Substitutions in a nanobody against BolA

The target is the cell division protein BolA from Pseudomonadota: MSVQSTIENKLNEALKPAFLEVVNESHQHAGHAHGSTDSHFKAVIVSSAFDGVGMVARHQHVYKILAEMMNNPIHALVLKTYTAEEWQKQQG

The starting nanobody, numbered sequentially along the chain, is: QVQLVESGGGSVQAGGSLRLSCAASGNFSSIYNFGWFRQAPGKEREGVAALNKRYGITYYADSVKGRFTVSLDNAKNTVYLQMNSLKPEDTALYYCAAGTRRGTVGVGGEPFFDYWGQGTQVTVSA

Structure prediction before any mutation:
């Protein structure tokens, strides 16, 4: 099971999102000390688990879900978190 | 372009089973997620089951978990919803949906489905 699939499984189980996309961006950091093959990820998460929750708290929650993977192998994780309402307003 | 055609609806007594089919045609390779939705009279449409094509991951609404199974036959470009232990509250118009966004879409992800069938009626009598 890939690092990306493991991230997806953990987030899907914990947050039951309406939408989840995980992107491995590690190739953009090849040649750096922390730019190995499974080191840099971006996640877009739309979930009702974020209803009434501030941005810092949302990100802390995600980091807690993925705690075992942070720094082994995940070096950087970029998060875009939304409620369903926030996602719809963004679409126009 | 993707077209979806549902079939397999009908009337059944409580405790019975039905299998819905959703034939997908057109650009099948563009589809990442399938979903089944239902709308009962006077109610809003709700997600029932969802399936991610790449990983085979499935999601179910709590009200149907353990009774309904979504599956995909890639060779036939057909998504199924097996409905067992049917209850009167399962009576609804059932829609098949397909989404073209990368990622996974859960049962609450109605806005992430781009293509919809016309629906097939399921009626469960007491």
């Amino acid at each position: 099971m890939s690092v990306q699939s493991t991230i997806e499984n953990k987030l899907n189980e914990a947050l039951k999102p309406a939408f989840l996309e995980v992107v491995n961006e590690s190739h953009q950091h090849a040649g750096h000390a922390h730019g190995s093959t499974d080191s840099h990820f971006k996640a877009v998460i739309v979930s009702s688990a974020f209803d009434g929750v501030g941005m810092v708290a949302r990100h802390q929650h995600v980091y807690k879900i993925l705690a075992e993977m942070m720094n082994n192998p995940i070096h950087a994780l970029v998060l875009k978190t939304y409620t369903a309402e926030e996602w719809q307003k963004q679409q126009g | 372009q993707v077209q979806l055609v549902e079939s397999g609806g009908g009337s059944v007594q409580a405790g019975g089973s039905l299998r819905l089919s959703c034939a997908a045609s057109g650009n099948f390779s563009s589809i990442y997620n399938f979903g089944w939705f239902r709308q009962a009279p006077g109610k809003e449409r709700e997600g029932v089951a969802a399936l991610n094509k790449r990983y085979g991951i499935t999601y179910y609404a709590d009200s149907v978990k353990g009774r309904f199974t979504v599956s995909l036959d890639n060779a036939k470009n057909t998504v199924y919803l097996q409905m067992n232990s049917l209850k009167p509250e399962d009576t609804a118009l059932y829609y098949c949906a397909a989404g073209t966004r990368r990622g996974t879409v859960g049962v609450g992800g109605e806005p992430f489905f781009d293509y919809w069938g016309q629906g097939t009626q399921v009626t469960v009598s007491a």

Every structure and binding outcome here comes from prediction, and nothing has been measured.

Design 1. The starting nanobody, our first incumbent, receives T104F and G109L in CDR3. T104 hydrogen-bonds to target N12 and pairs its backbone with that of target L20, while G109 grazes target A18. Predicted binding is greatly reduced, and the incumbent stays. The variant has no reliable placement on BolA. Both side chains grow, so crowding is plausible at either position.

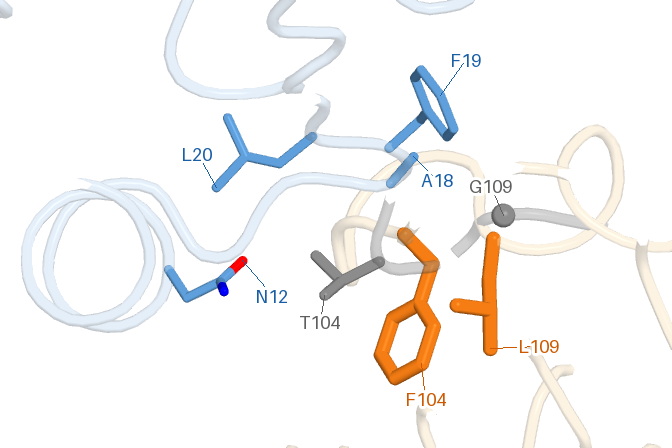
T104F and G109L overlaid on the incumbent's pose near target N12, A18, F19 and L20, with old side chains gray, new ones orange and target residues blue. Each close-up shows one of several predicted models, with close polar atoms joined by dashes; the discussion ignores those that don't recur across predictions.

Design 2. Y59H in CDR2 is combined with T104V. Both original residues hydrogen-bond to target N12, and Y59 also lies against it. Predicted binding is essentially unchanged, so neither substitution is kept. H59 only brushes target N12 and P17, while V104 retains the backbone bond to target L20. The hydrogen bonds to N12 appear dispensable, and valine may serve because it shares threonine's branched shape.

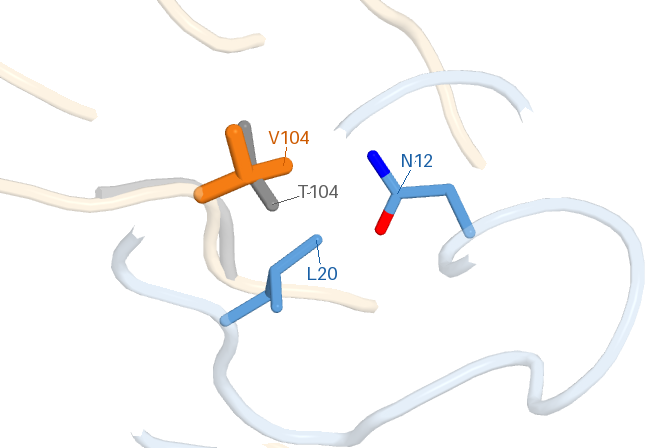
T104V shown with target N12 and L20.

Design 3. Two CDR3 residues become histidine, through R101H and T104H. R101 lightly touches target F19, W87 and Q91, and T104 bonds to target N12 and L20. This design comes out behind in the prediction and is dropped. H101 rests on target F19. H104 keeps the L20 backbone bond and trades N12 for packing and a hydrogen bond with target E8. These reasonable-looking contacts do not explain the decline.

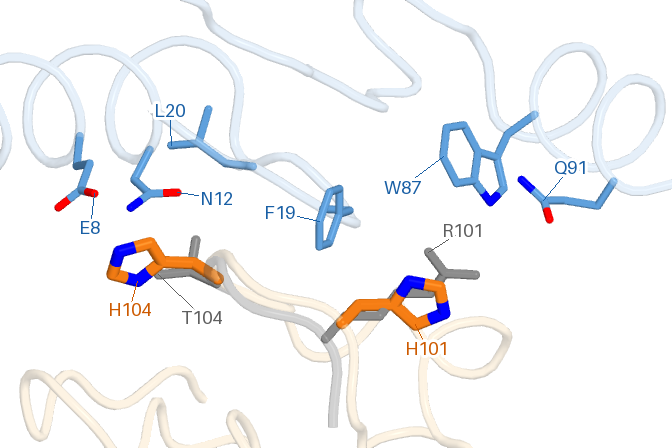
T104H and R101H among target E8, N12, F19, L20, W87 and Q91.

Design 4. The substitutions are G109Y and F112H, both in CDR3. G109 is at the edge of contact with target A18, whereas F112 sits against a hydrophobic patch formed by target F19, V46 and W87. The predicted effect is strongly negative, leaving the incumbent in place. No dependable complex emerges. Histidine may be too polar for that patch, or tyrosine too large for the glycine's place.

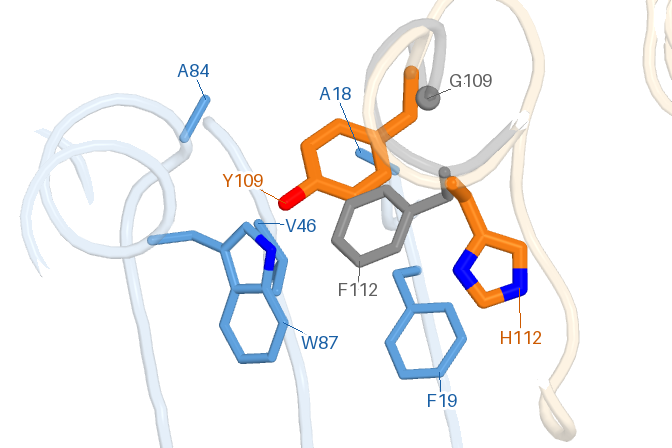
F112H and G109Y overlaid on the incumbent's pose, with target A18, F19, V46, A84 and W87.

Design 5. Here Y59N accompanies G103F. Y59 engages target N12, and G103 in CDR3 skims the target strand at F19, L20 and E21. The pair is predicted to bind much worse and is discarded. Its position on the target is uncertain. Since design 2 tolerates weaker contact with N12, suspicion falls more on G103F, which adds a ring right beside the backbone pairing with L20.

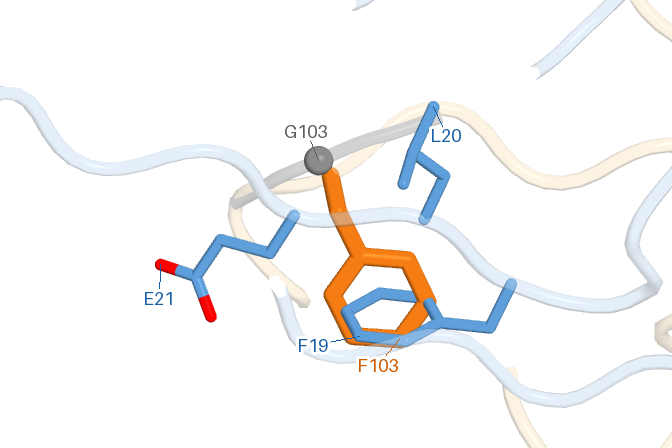
G103F overlaid on the incumbent's pose beside target F19, L20 and E21.

Design 6. I57S in CDR2 is paired with R101Q. Both old contacts are slight: I57 with target N9, and R101 with target F19, W87 and Q91. The prediction is about level with the incumbent, which is retained. S57 has no persistent contact, and Q101 just reaches target F19. Neither original side chain seems to contribute much in this setting.

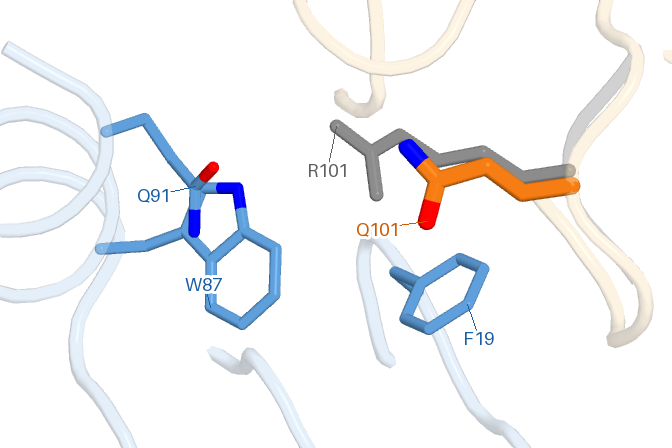
R101Q shown with target F19, W87 and Q91.

Design 7. CDR3 takes G108R and F112L. G108 brushes target A18, and F112 covers target F19, V46 and W87. The variant falls far behind in the prediction and is set aside. It cannot be placed with confidence. Leucine is hydrophobic but lacks phenylalanine's broad, flat face, and arginine may restrict a loop that relies on glycine's flexibility. Either could be responsible.

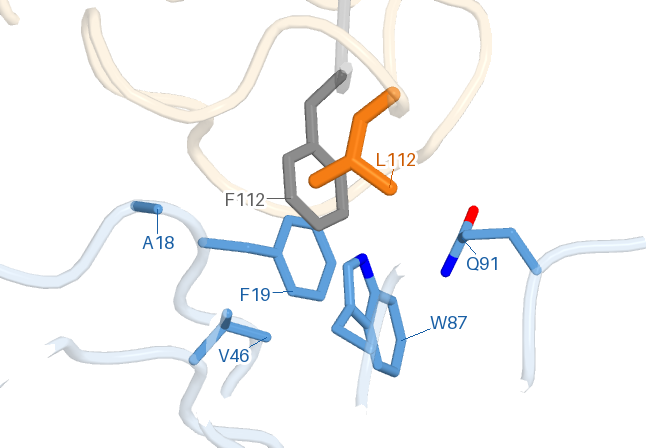
F112L shown with target A18, F19, V46, W87 and Q91.

Design 8. R102Y and G109F put two aromatic rings into CDR3. R102 has only glancing contact with target F19 and E21, as does G109 with target A18. Predicted binding is sharply reduced, and the incumbent stands. No trustworthy binding geometry is found. Leucine, tyrosine and phenylalanine at 109 have now all accompanied large losses, suggesting that the loop needs glycine there, although each came with another substitution.

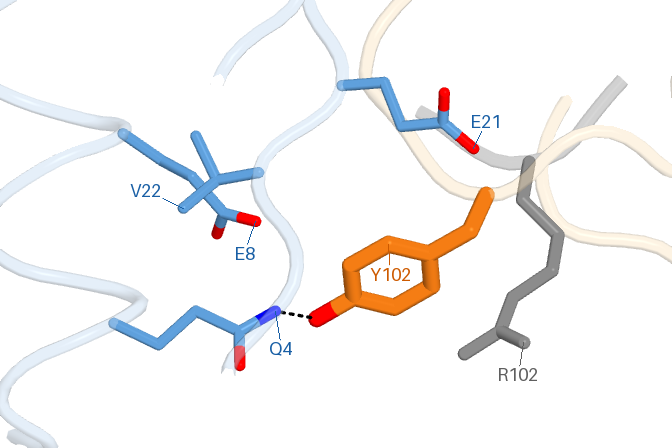
R102Y shown with target Q4, E8, E21 and V22.

Design 9. Neighboring residues become alanine, in G103A and T104A. G103 runs lightly along target F19, L20 and E21, and T104 bonds to target N12 and L20. Much worse binding is predicted, so both are rejected. The complex is left unresolved. With so little bulk added, the cause may be a backbone shape at 103 that favors glycine, or the loss of branching at 104, which tends to support an extended strand.

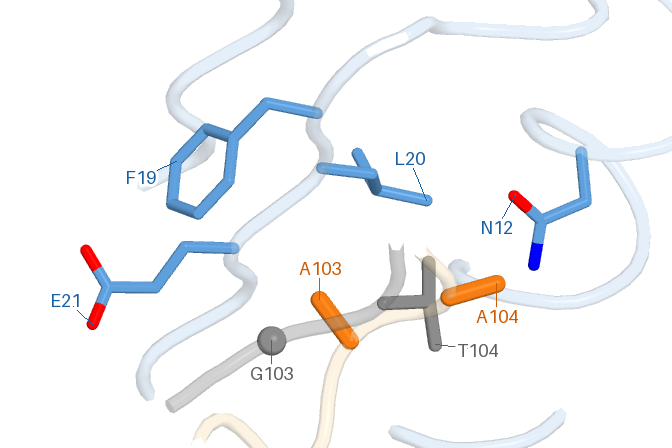
T104A and G103A beside target N12, F19, L20 and E21.

Design 10. G103F now comes with P111K, also in CDR3. G103 lies near target F19, L20 and E21, and P111 grazes target Q88. The effect on predicted binding is heavily negative, and nothing is carried forward. The binder's placement is again unreliable. Every replacement of G103 has fared this way, consistent with a need for glycine, though losing the proline could also loosen the loop.

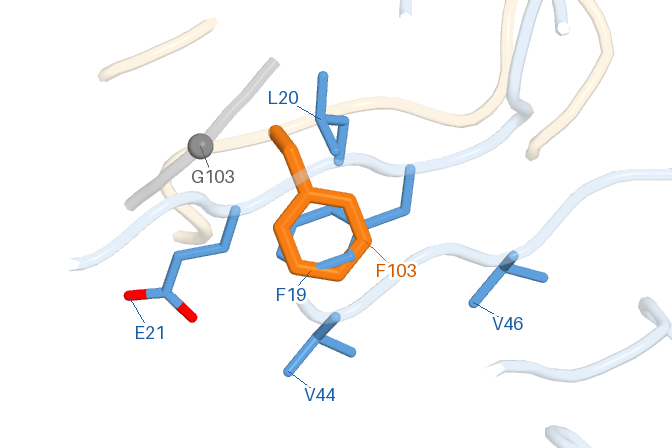
G103F overlaid on the incumbent's pose, with target F19, L20, E21, V44 and V46.

Design 11. T104Q is tested with F112I. T104 bonds to target N12 and L20, while F112 occupies the patch of target F19, V46 and W87. This variant is predicted to bind far worse, and the start remains the incumbent. There is no credible complex to inspect. Glutamine lacks threonine's branching next to the backbone, and isoleucine lacks the aromatic ring, so both are suspects.

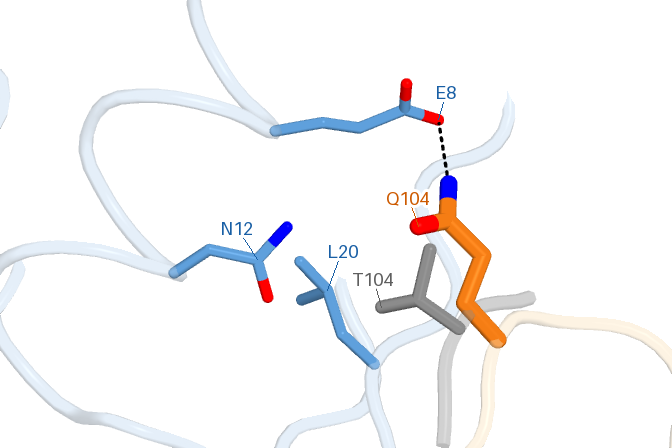
T104Q shown with target E8, N12 and L20.

Design 12. Y59W and G108F enlarge one residue in CDR2 and one in CDR3. Y59 rests on and hydrogen-bonds to target N12, and G108 makes faint contact with target A18. Predicted binding drops steeply, so the pair is abandoned. The modelled arrangement is too uncertain to read. The result echoes design 7, which also replaces G108, but tryptophan might equally crowd the target helix.

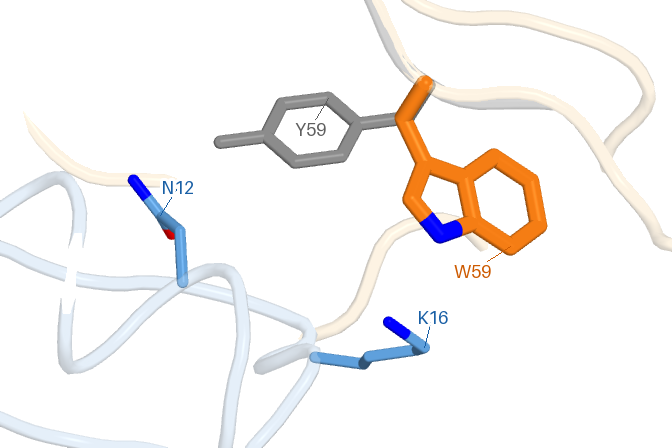
Y59W overlaid on the incumbent's pose near target N12 and K16.

Design 13. Y55S and I57S shrink two CDR2 side chains. Y55 lies against E8 on the target helix, and I57 brushes the neighboring target N9. The design comes out far ahead in the prediction and becomes the incumbent. Neither serine holds a steady contact, so new interactions at these positions do not explain the gain. Removing bulk may let the binder settle better. Y55S is the likelier contributor, since I57S was part of the neutral design 6, but it is not tested alone.

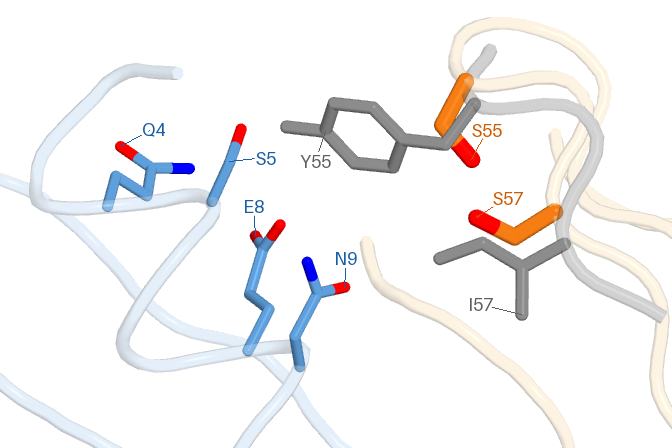
Y55S and I57S facing target Q4, S5, E8 and N9.

Design 14. On the new incumbent, S55Y restores the tyrosine and G106H adds a ring to CDR3. S55 has no lasting target contact, and G106 makes a backbone hydrogen bond with target A18. Predicted binding is reduced, and design 13 stays. Y55 returns to target E8. H106 keeps the backbone bond, packs against target N12, P17 and A18, and hydrogen-bonds to N12. Elsewhere in the binder, R101 gains packing on target W87 and Y59 loses its packing on N12. Restoring Y55 may undo the previous gain, so histidine cannot be judged separately.

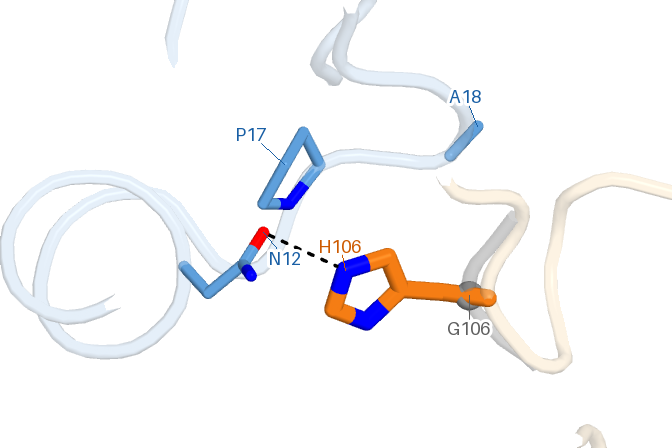
G106H shown with target N12, P17 and A18.

Design 15. R101L is combined with G106Y. In the incumbent, R101 rests on target F19 and hydrogen-bonds to target Q91, while G106 pairs with the backbone of target A18. Predicted binding is improved, and both substitutions are carried forward. L101 keeps the F19 contact without the hydrogen bond. Y106 preserves the backbone pairing and spreads across target N12, P17, A18, F19 and L20. The binder's Y59 gives up its N12 contacts, and F112 gains packing on A18. The tyrosine probably fills space between helix and strand that glycine leaves empty, though leucine's nonpolar fit to F19 may also help.

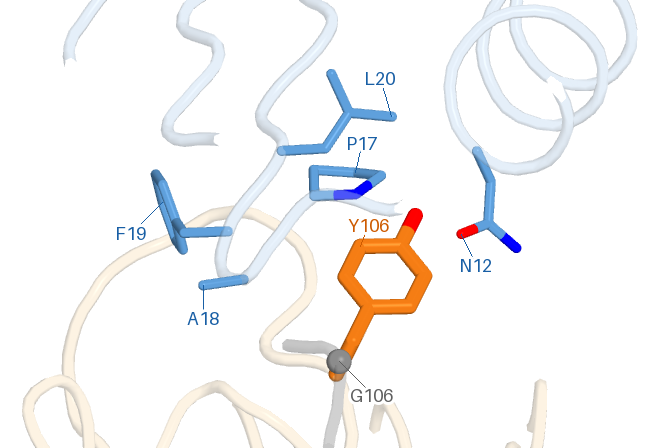
G106Y among target N12, P17, A18, F19 and L20.

Design 16. The substitutions are S55R and T104I. S55 is not in steady contact, and T104 by now holds only its backbone bond to target L20. The variant is predicted to bind better and takes over as incumbent. R55 forms a salt bridge with target E8 and a hydrogen bond to target N9, and the binder's existing R54 also bridges to E8. I104 keeps the L20 bond and packs against E8, while F112 loses its packing on target A18. Flexible, positive arginine plausibly suits this acidic spot better than tyrosine, and isoleucine adds nonpolar surface while staying branched. The credit cannot be divided.

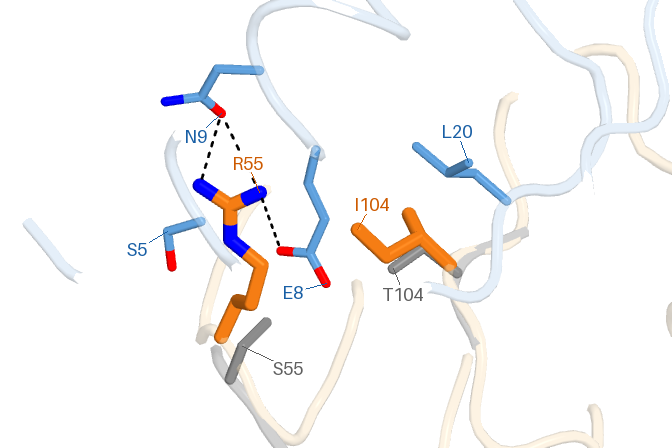
T104I and S55R with target S5, E8, N9 and L20.

Design 17. R55H is paired with F112L. R55 bonds to target E8 and N9, and F112 lies on target F19, V46 and W87. The predicted effect is strongly negative, so the incumbent is kept. H55 makes no stable contact, and both R54's salt bridge and I104's packing with E8 disappear. L112 reaches F19 and W87 but misses V46. Histidine, shorter and mostly uncharged, seems a poor stand-in for arginine, and leucine covers less of the patch. Both may contribute.

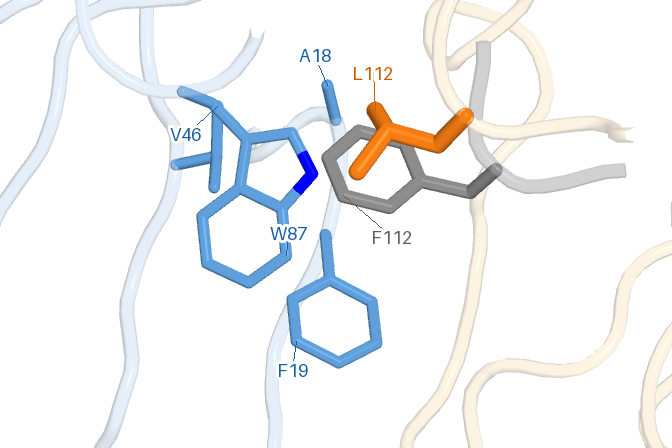
F112L beside target A18, F19, V46 and W87.

The best overall is design 16, which carries Y55R, I57S, R101L, T104I and G106Y. It has a confidently modelled interface and is predicted to bind far better than the start.

Its sequence is: QVQLVESGGGSVQAGGSLRLSCAASGNFSSIYNFGWFRQAPGKEREGVAALNKRRGSTYYADSVKGRFTVSLDNAKNTVYLQMNSLKPEDTALYYCAAGTLRGIVYVGGEPFFDYWGQGTQVTVSA

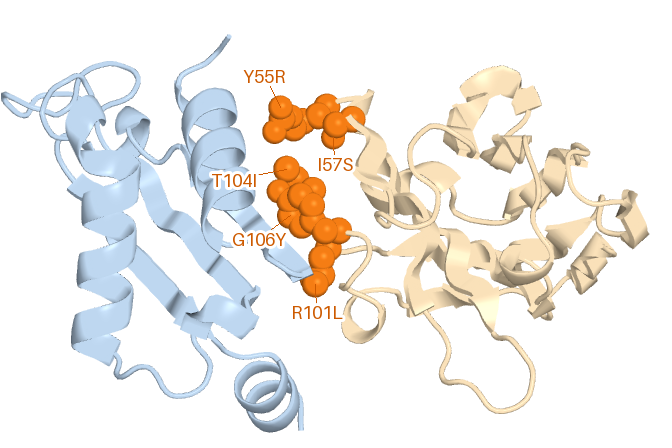
The whole final complex, with the target pale blue, the binder pale orange and side chains that differ from the start as orange spheres.

The predictions favor a CDR3 that hydrogen-bonds to the backbone of target A18 and L20 through binder positions 106 and 104. At 104 they favor a side chain branched next to the backbone, such as threonine, valine or isoleucine. At 106 they favor tyrosine, which reaches from target N12 to the strand. Target F19 is met by nonpolar side chains, the binder's L101, V105 and F112, with Y106 alongside. Phenylalanine at 112 also covers target V46 and W87, and every design replacing it has much poorer predicted binding.

On the target helix, the predictions favor positive charge facing E8, supplied by binder R54 and R55, with R55 also reaching target N9. Serine suffices at binder position 57, and hydrogen bonds to target N12 appear optional. They argue against tyrosine or histidine at 55, and against replacing the binder's G103, G108 or G109, which hardly touch the target but may shape the loop. Because all substitutions come in pairs, these preferences for individual positions remain inferences.